# Reshaping a minibinder against a Myxococcota recombinase-domain protein

The starting design is a 68-residue minibinder that lays its first strand alongside a strand of its target, a resolvase/invertase-type recombinase catalytic domain-containing protein from Myxococcota.

Target sequence: MDPVWQRLWLRCQQHDWQSLAFIGSSKRDPDGVLEIAHGMARLASELGQELTVFDARNLGLKDMGRMLAQIQSITSRGKRCIVVLKLVTENATTVPMAQNVDAALLGVFIGETSVIAASRTVDEVGRPKFLGSVVLNASLAK

Starting binder: EKYAIFYDFKDGKFFLITPEGVIEVKSLKSFEEATKDFSSETRKRAIKEFKEHIKIVLKENGIPLSLL

Predicted structure:
Amino acid sequence: MDPVWQRLWLRCQQHDWQSLAFIGSSKRDPDGVLEIAHGMARLASELGQELTVFDARNLGLKDMGRMLAQIQSITSRGKRCIVVLKLVTENATTVPMAQNVDAALLGVFIGETSVIAASRTVDEVGRPKFLGSVVLNASLAK
Amino acid sequence: EKYAIFYDFKDGKFFLITPEGVIEVKSLKSFEEATKDFSSETRKRAIKEFKEHIKIVLKENGIPLSLL
Repeated sequence: MDPVWQRLWLRCQQHDWQSLAFIGSSKRDPDGVLEIAHGMARLASELGQELTVFDARNLGLKDMGRMLAQIQSITSRGKRCIVVLKLVTENATTVPMAQNVDAALLGVFIGETSVIAASRTVDEVGRPKFLGSVVLNASLAK
Repeated sequence: EKYAIFYDFKDGKFFLITPEGVIEVKSLKSFEEATKDFSSETRKRAIKEFKEHIKIVLKENGIPLSLL
């Protein structure tokens, strides 16, 4: 278990949530956010917790209702999930998805995440939804 | 060195997360002190990342940060 990932996970756990939107985009590492979310699921499993990861990066509006129903089924059983999403500038479905889960975390890829794209995402989803933002880089991902 | 830079929206605070612990950082100067034991290459990268993260945070919220 990576101590840095463990400490980040514990800090996120200080806030009361069952469903978490993990929002971030990278062209250089398009699966980076998803890989981190899977790492958190492995950490949760090591701690005896169930954490389901939903890949909603390319989710269309037509499939949103089905995914939200799956999320609600998991949270109604007292379990947790992470929903991986792109910045709103890359997939507008991120807004309604993030608004219908308990909390959001913004992933920042230095050199790629524009200040404008990040700001628009926070504004459109709603700042009160966000726990925080984390810089994602090669040392954190690996 | 592994680390994460996390900004907590609820508390309006930056944290440097390392294998040794979690350190609140209130300014660029305190971040530079907190990373003094990083290798030169890693420290330079971490400082750059913190500066860029600050820019995003300043744009996103109305809570001022001290950069002293």

Binder I5, Y7 and F9 form backbone hydrogen bonds with target V135, S133 and L131. On one side, binder F6, F15, I17 and P19 cover the target helix running through P3 to R11. On the other, the binder's second helix meets target V108, I110, V115 and S119. All structures and binding effects here are computed, not measured.

## Candidate 1

What does F9→Y/V22→T/E60→Q/L65→K do to the starting design?

Prediction: Modelled binding is about the same, so the start remains the parent sequence. In the binder loop, Y9 keeps an aromatic ring against target R127 and F130 but loses target V122. Binder T22 draws back from target R7 and R11, Q60 loses target S119, and K65 makes no lasting contact. Together, these small losses appear tolerable.

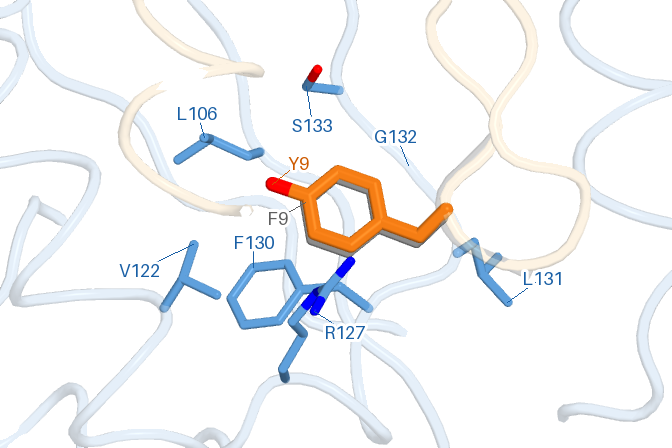
F9→Y near target R127, F130 and L131, with the old side chain gray, the new one orange and target residues blue. Here and below, any dashes link polar atoms that lie close in one sampled model; a bond that most other predictions lack is treated as absent in the text.

## Candidate 2

How does I17→K/T18→F/K59→T/E60→V fare?

Prediction: It comes out far behind in the prediction and is dropped. The binder cannot be placed reliably, so its new contacts are unknown. Binder I17 had covered target V4, R7 and L8, and a lysine plausibly suits neither the hydrocarbon nor the positive charge there, although the other mutations may contribute.

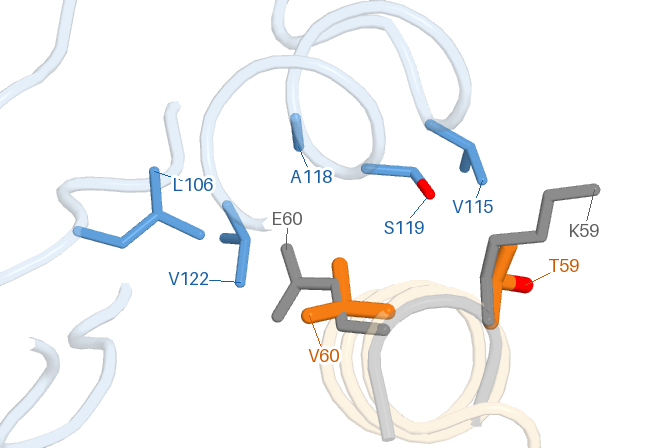
E60→V/K59→T near target V115, S119 and V122.

## Candidate 3

What follows from Y3→M/D8→E/F15→Y/V57→T?

Prediction: The modelled interface deteriorates, and the parent sequence stays. Binder E8 gains a salt bridge to target R11, Y15 hydrogen-bonds to the same arginine, and M3 meets target L140. Meanwhile, binder A4, F9 and K10 lose their contacts with target L140, V122 and H15, respectively. The new polar bonds may not repay that lost packing.

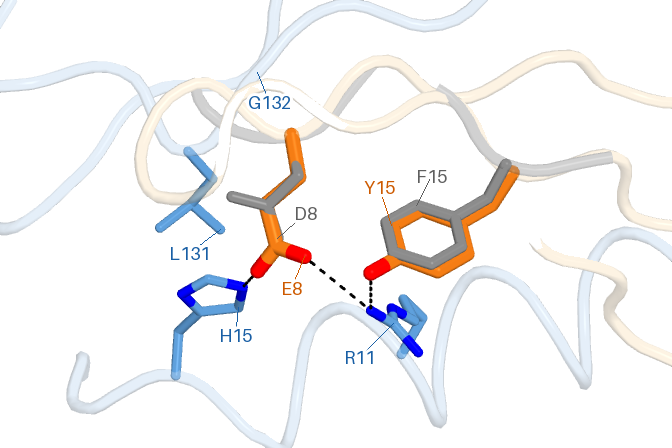
D8→E/F15→Y beside target R11 and H15.

## Candidate 4

Does K2→R/K59→N change the picture?

Prediction: Predicted binding holds level, and neither mutation is kept. Binder R2 preserves the salt bridge to target D2 and adds a hydrogen bond to the target S139 backbone. On the second helix, N59 bonds to target S119. Such bonds may gain little because they replace bonds to water.

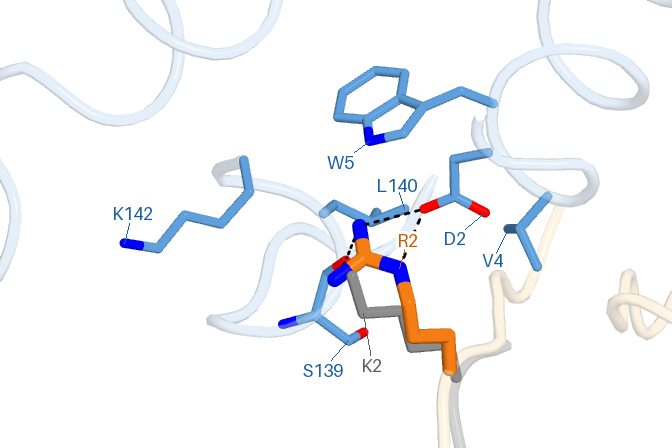
K2→R with target D2, S139 and L140.

## Candidate 5

Where does Y3→E/F9→M/E52→F/E60→V land?

Prediction: It roughly ties with the parent sequence, which is retained. Binder M9 keeps the backbone bond to target L131 but gives up target V122 and R127. Binder F52 extends to target V108, and the V60 backbone bonds to target R127, so gains may offset losses. Binder position 3 only grazes the target, before and after.

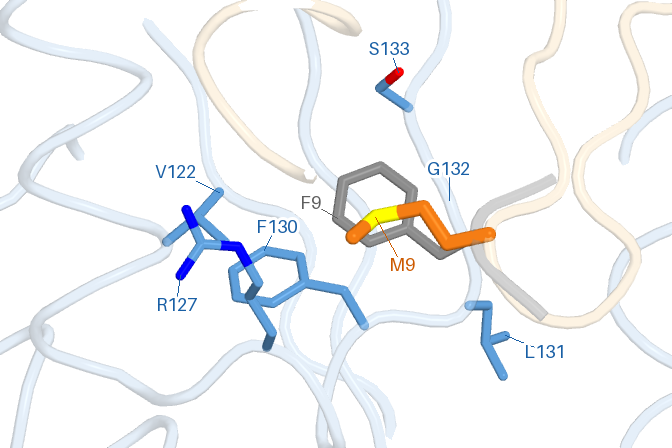
F9→M among target V122, R127, F130 and L131.

## Candidate 6

What is the effect of I17→L/G21→A/I56→M/E60→Q?

Prediction: Predicted binding is stronger, and this becomes the parent sequence. Binder M56 covers target V108 and V115 as isoleucine did, and its flexible chain may fit this hydrophobic patch better. Binder L17 and Q60 narrow their contacts to target L8 and S119, respectively, while A21 stays peripheral. Elsewhere, binder Y3 engages target N137 and the E20 backbone bonds to target R7. No single mutation can take the credit.

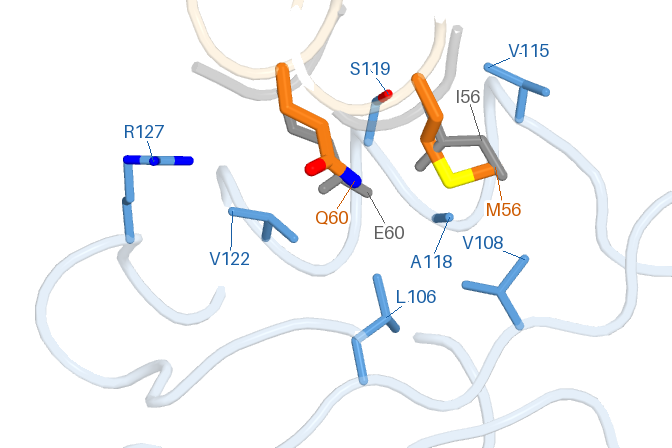
E60→Q/I56→M facing target V108, V115, S119 and V122.

## Candidate 7

How does K10→M/T18→E/P19→D/V22→L compare?

Prediction: It comes out behind in the prediction and is set aside. Binder P19 had rested against target P3 and V4. Aspartate loses the valine contact and brings negative charge near target D2. That repulsion may contribute, despite a new salt bridge between binder D11 and target R11.

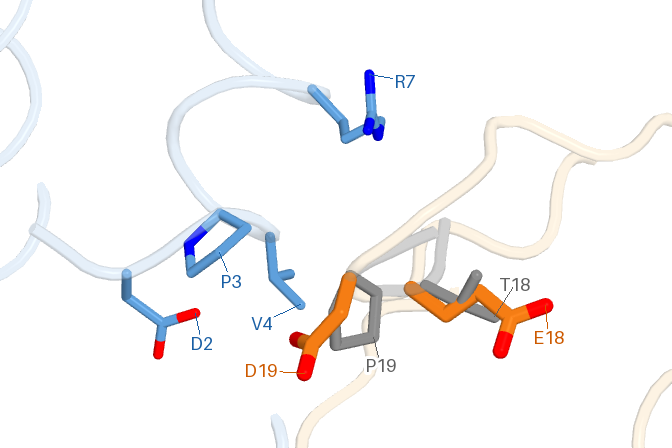
P19→D/T18→E near target D2, P3, V4 and R7.

## Candidate 8

What happens with V22→T/K48→Y?

Prediction: The modelled interface improves, and both mutations carry forward. Binder K48 had no stable contact, whereas tyrosine reaches from the second helix to target I110, offering a broad ring to a hydrophobic side chain. Binder T22 loosens its contact with target R7. Tyrosine is the likelier contributor, though it is not tested alone.

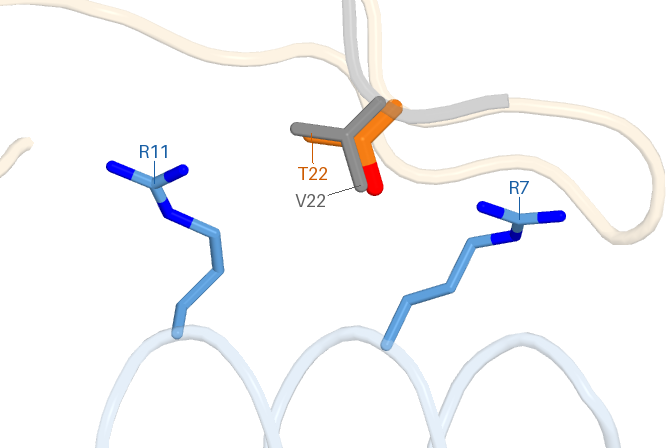
V22→T beside target R7 and R11.

## Candidate 9

What does E1→W/Y3→E/E20→Q/A21→K yield?

Prediction: Predicted binding is much weaker, so the parent sequence stands. Binder W1 finds no partner, E3 loses tyrosine's contact with target N137, and K21 puts positive charge near target R7. Binder Q20 keeps its backbone bond. Y3→E was tolerated in candidate 5, perhaps because the tyrosine had not yet settled against the target.

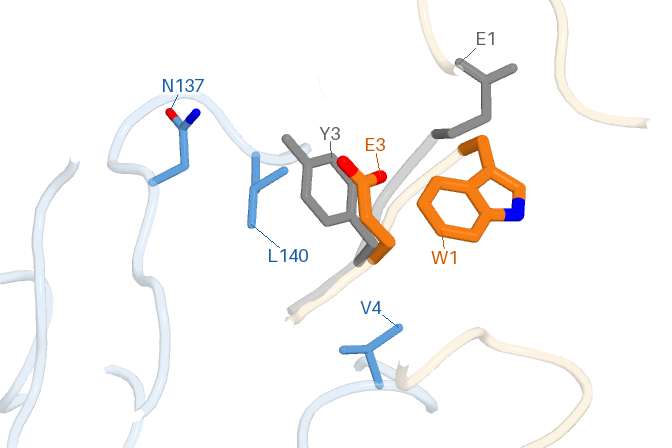
Y3→E/E1→W with target V4, N137 and L140.

## Candidate 10

How does the interface respond to A4→V/F6→H/F9→N/E49→K?

Prediction: It deteriorates sharply in the model, and nothing is kept. On the binder's first strand, H6 loses phenylalanine's contacts with target L8 and L105. Binder N9 retains backbone pairing but leaves target R127. Putting polar groups in place of these nonpolar rings probably costs more than the new valine gains against target W5 and V134. Binder K49 still meets target I110 and V135.

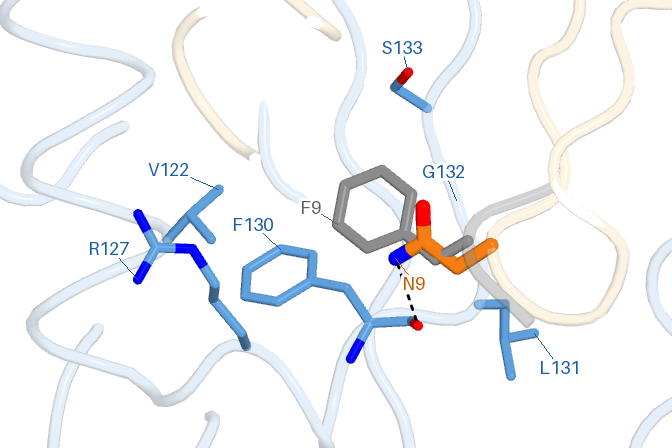
F9→N near target R127, F130, L131 and G132.

## Candidate 11

What comes of Y3→R/I5→V/Y7→F/A21→M?

Prediction: The candidate falls far behind in the prediction and is discarded. Binder V5 and F7 maintain strand pairing with target V135 and S133. However, binder R3 loses target N137, and the unchanged P19 and Y48 lose target P3 and I110. This suggests a shift in seating that intact backbone bonds do not prevent.

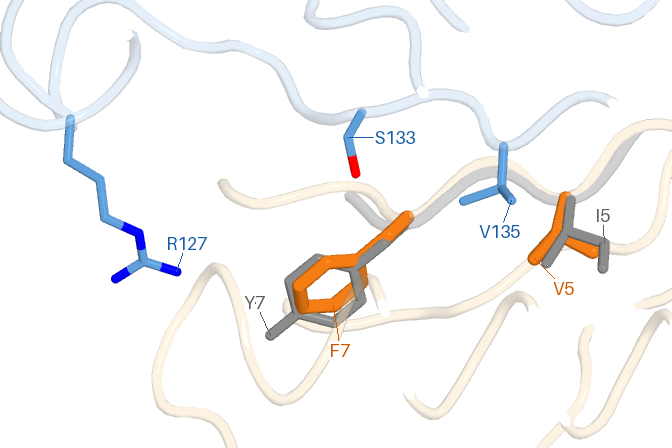
Y7→F/I5→V alongside target R127, S133 and V135.

## Candidate 12

What difference does E41→K/T42→S make?

Prediction: Modelled binding is essentially unchanged, and the parent sequence continues. Both positions lie on the binder's second helix without lasting target contact, before or after, which probably explains why even a charge reversal is tolerated.

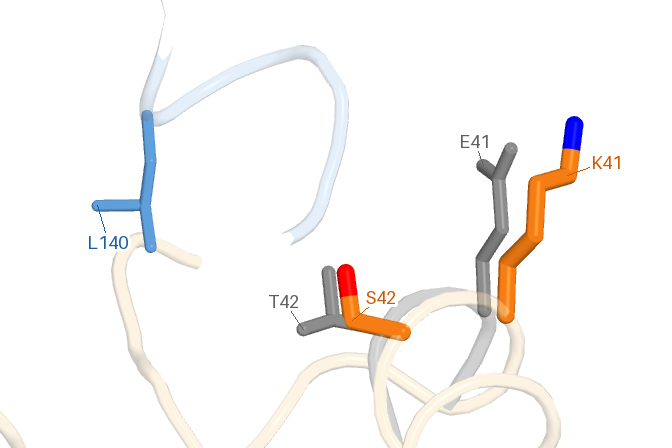
T42→S/E41→K with target L140.

## Candidate 13

Where does E1→D/Y7→L/E49→D/K59→V stand?

Prediction: It comes out ahead in the prediction and becomes the parent sequence. Binder V59 sets a compact hydrophobic group against target V115, which lysine only brushed. The binder D1 backbone bonds to target N137, and F6 trades target G132 for V134. Binder L7 preserves strand pairing, while the shorter D49 still reaches target I110 and V135. Several of these adjustments may share in the gain.

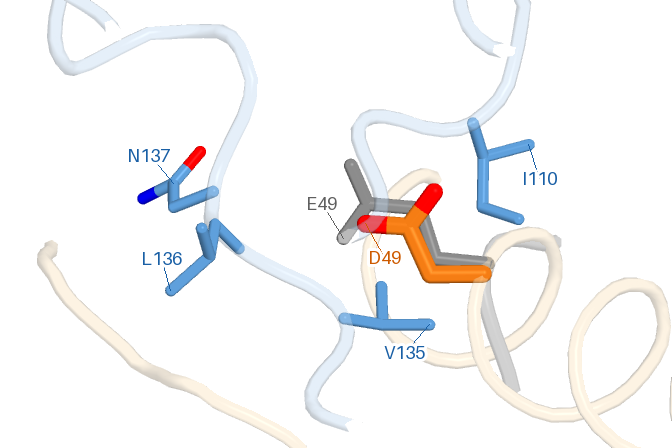
E49→D beside target I110, V135 and N137.

## Candidate 14

How does E20→D/D49→E/E52→Q/M56→L perform?

Prediction: Predicted binding is far weaker, and the mutations are dropped. Binder L56 loses target V108 and meets S119 instead, so a branched leucine may fit this patch less well than methionine. Binder D1 and R45 also lose hydrogen bonds to target N137 and I110. The other mutated positions keep their partners, leaving the size of the decline only partly explained.

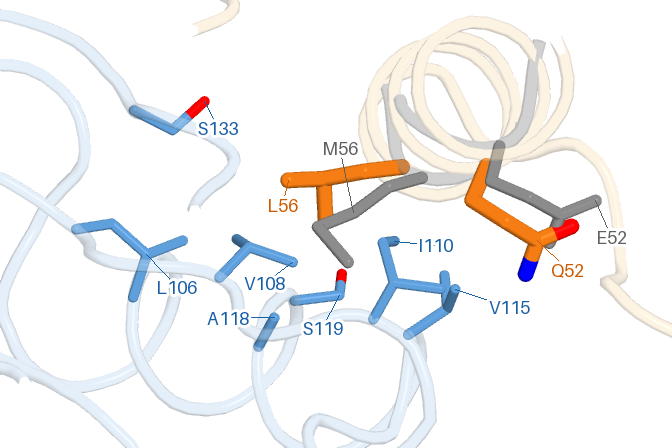
M56→L/E52→Q facing target V108, I110, V115 and A118.

## Candidate 15

What results from S30→E/N61→D?

Prediction: The modelled interface scores about the same, leaving the parent sequence in place. Neither binder position holds the target, before or after. Nearby, binder Q60 exchanges target S119 for V122 and D123, while contacts at the binder's N-terminus loosen, with no evident net effect.

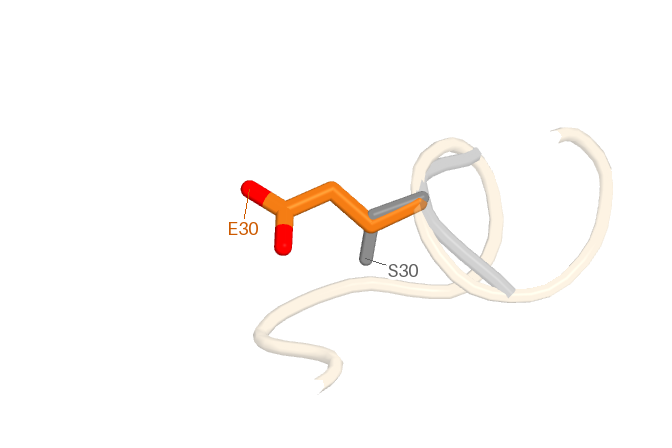
S30→E, with no target residue near enough to draw.

## Candidate 16

What does D8→K/F15→Y/P19→T/E52→D do?

Prediction: It finishes far behind in the prediction and is not adopted. No dependable arrangement of the complex emerges, so any explanation is tentative. Binder D8 had hydrogen-bonded to target H15, and lysine there could be repelled by nearby target R11. Threonine also removes the binder's rigid proline from against target P3 and V4.

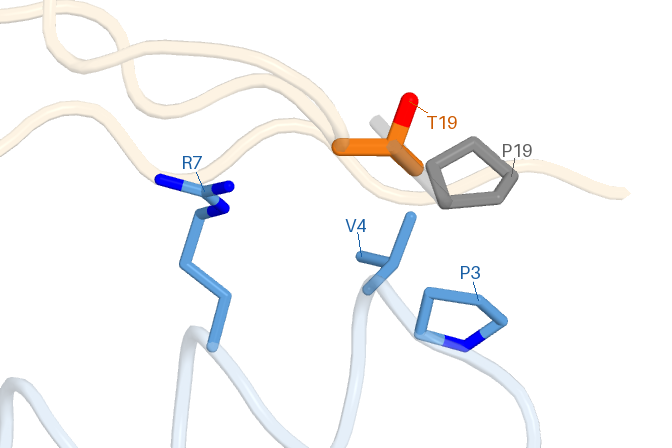
P19→T near target P3, V4 and R7.

## Candidate 17

How does A4→N/F9→L/K10→R/A21→S turn out?

Prediction: The modelled interface deteriorates greatly, so the parent sequence remains. Binder N4 presses a polar amide against hydrophobic target V4, W5 and V134, a plausible penalty. Binder L9 loses target R127 and S133. A new hydrogen bond from binder R10 to target Q14 and a salt bridge from binder D8 to target R11 do not rescue the combination.

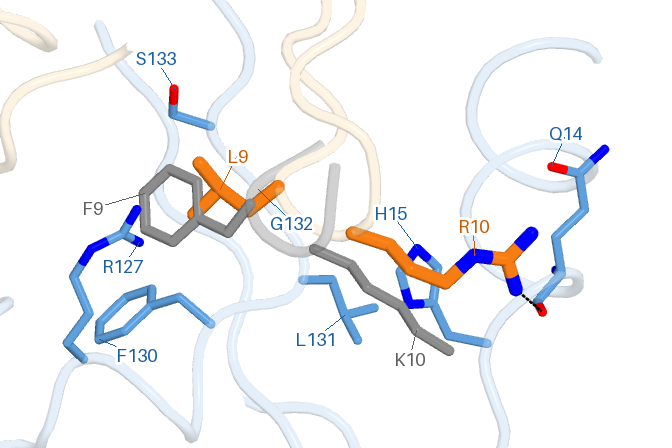
F9→L/K10→R with target Q14, H15, R127 and F130.

## Candidate 18

What is the outcome of D1→S/Y3→L/F9→M/Q60→I?

Prediction: Predicted binding is weaker, and the candidate is left behind. Binder S1 loses the bond to target N137, although L3 forms a backbone bond there. Binder M9 covers less of the target than phenylalanine, while I60 adds target V122. Since F9→M was tolerated in candidate 5, it is not clearly the cause.

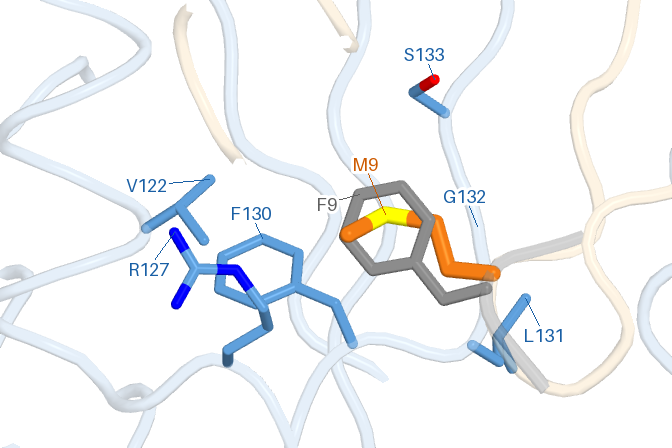
F9→M beside target R127, F130, G132 and S133.

## Candidate 19

What follows from E32→K/Y48→K/L58→I/P64→L?

Prediction: It comes out far behind in the prediction, and the parent sequence is kept. Of the mutated binder residues, only Y48 had a firm target contact, and lysine abandons that hold on target I110. This agrees with candidate 8, although the other mutations could act indirectly through the binder's fold.

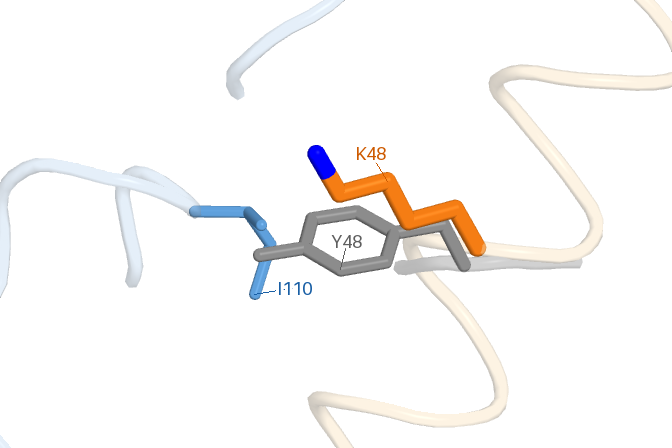
Y48→K next to target I110.

## The final design and what the target favors

Candidate 13 is the best overall, with a confidently modelled interface and much stronger predicted binding than the start. It carries E1→D/Y7→L/I17→L/G21→A/V22→T/K48→Y/E49→D/I56→M/K59→V/E60→Q.

Final binder: DKYAIFLDFKDGKFFLLTPEATIEVKSLKSFEEATKDFSSETRKRAIYDFKEHIKMVLVQNGIPLSLL

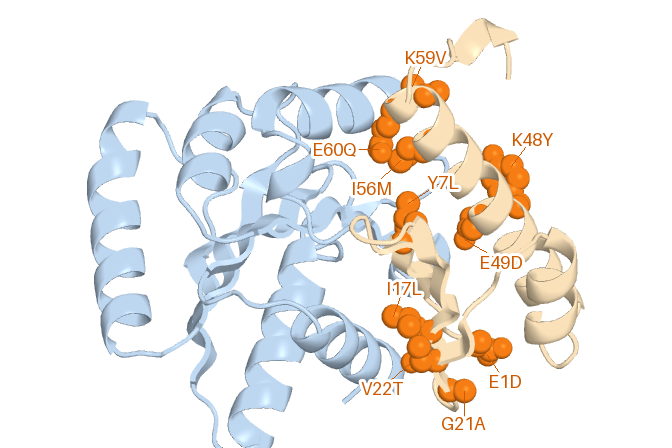
The final complex, with the target pale blue, the binder pale orange and side chains that differ from the start as orange spheres.

The predictions favor a binder whose backbone at positions 5, 7 and 9 pairs with target V135, S133 and L131, flanked by hydrophobic packing. Binder F6 covers target L8 and L105, and position 9 suits a large, mostly nonpolar side chain such as phenylalanine. Binder L17 and P19 meet the target's N-terminal helix, while Y3 rests on target N137.

On the binder's second helix, the predictions favor tyrosine at 48 against target I110, methionine at 56 across target V108 and V115, and valine at 59 against target V115. Binder D49 and H53 tie this helix to the target strand.

Because mutations come in groups, the cautions are inferences. The predictions favor keeping binder positions 4 and 21 as alanine, and avoiding small or polar replacements at 6 and 9, positive charge at 8, and loss of P19 or Y48. Extra hydrogen bonds and salt bridges do not reliably make up for lost packing.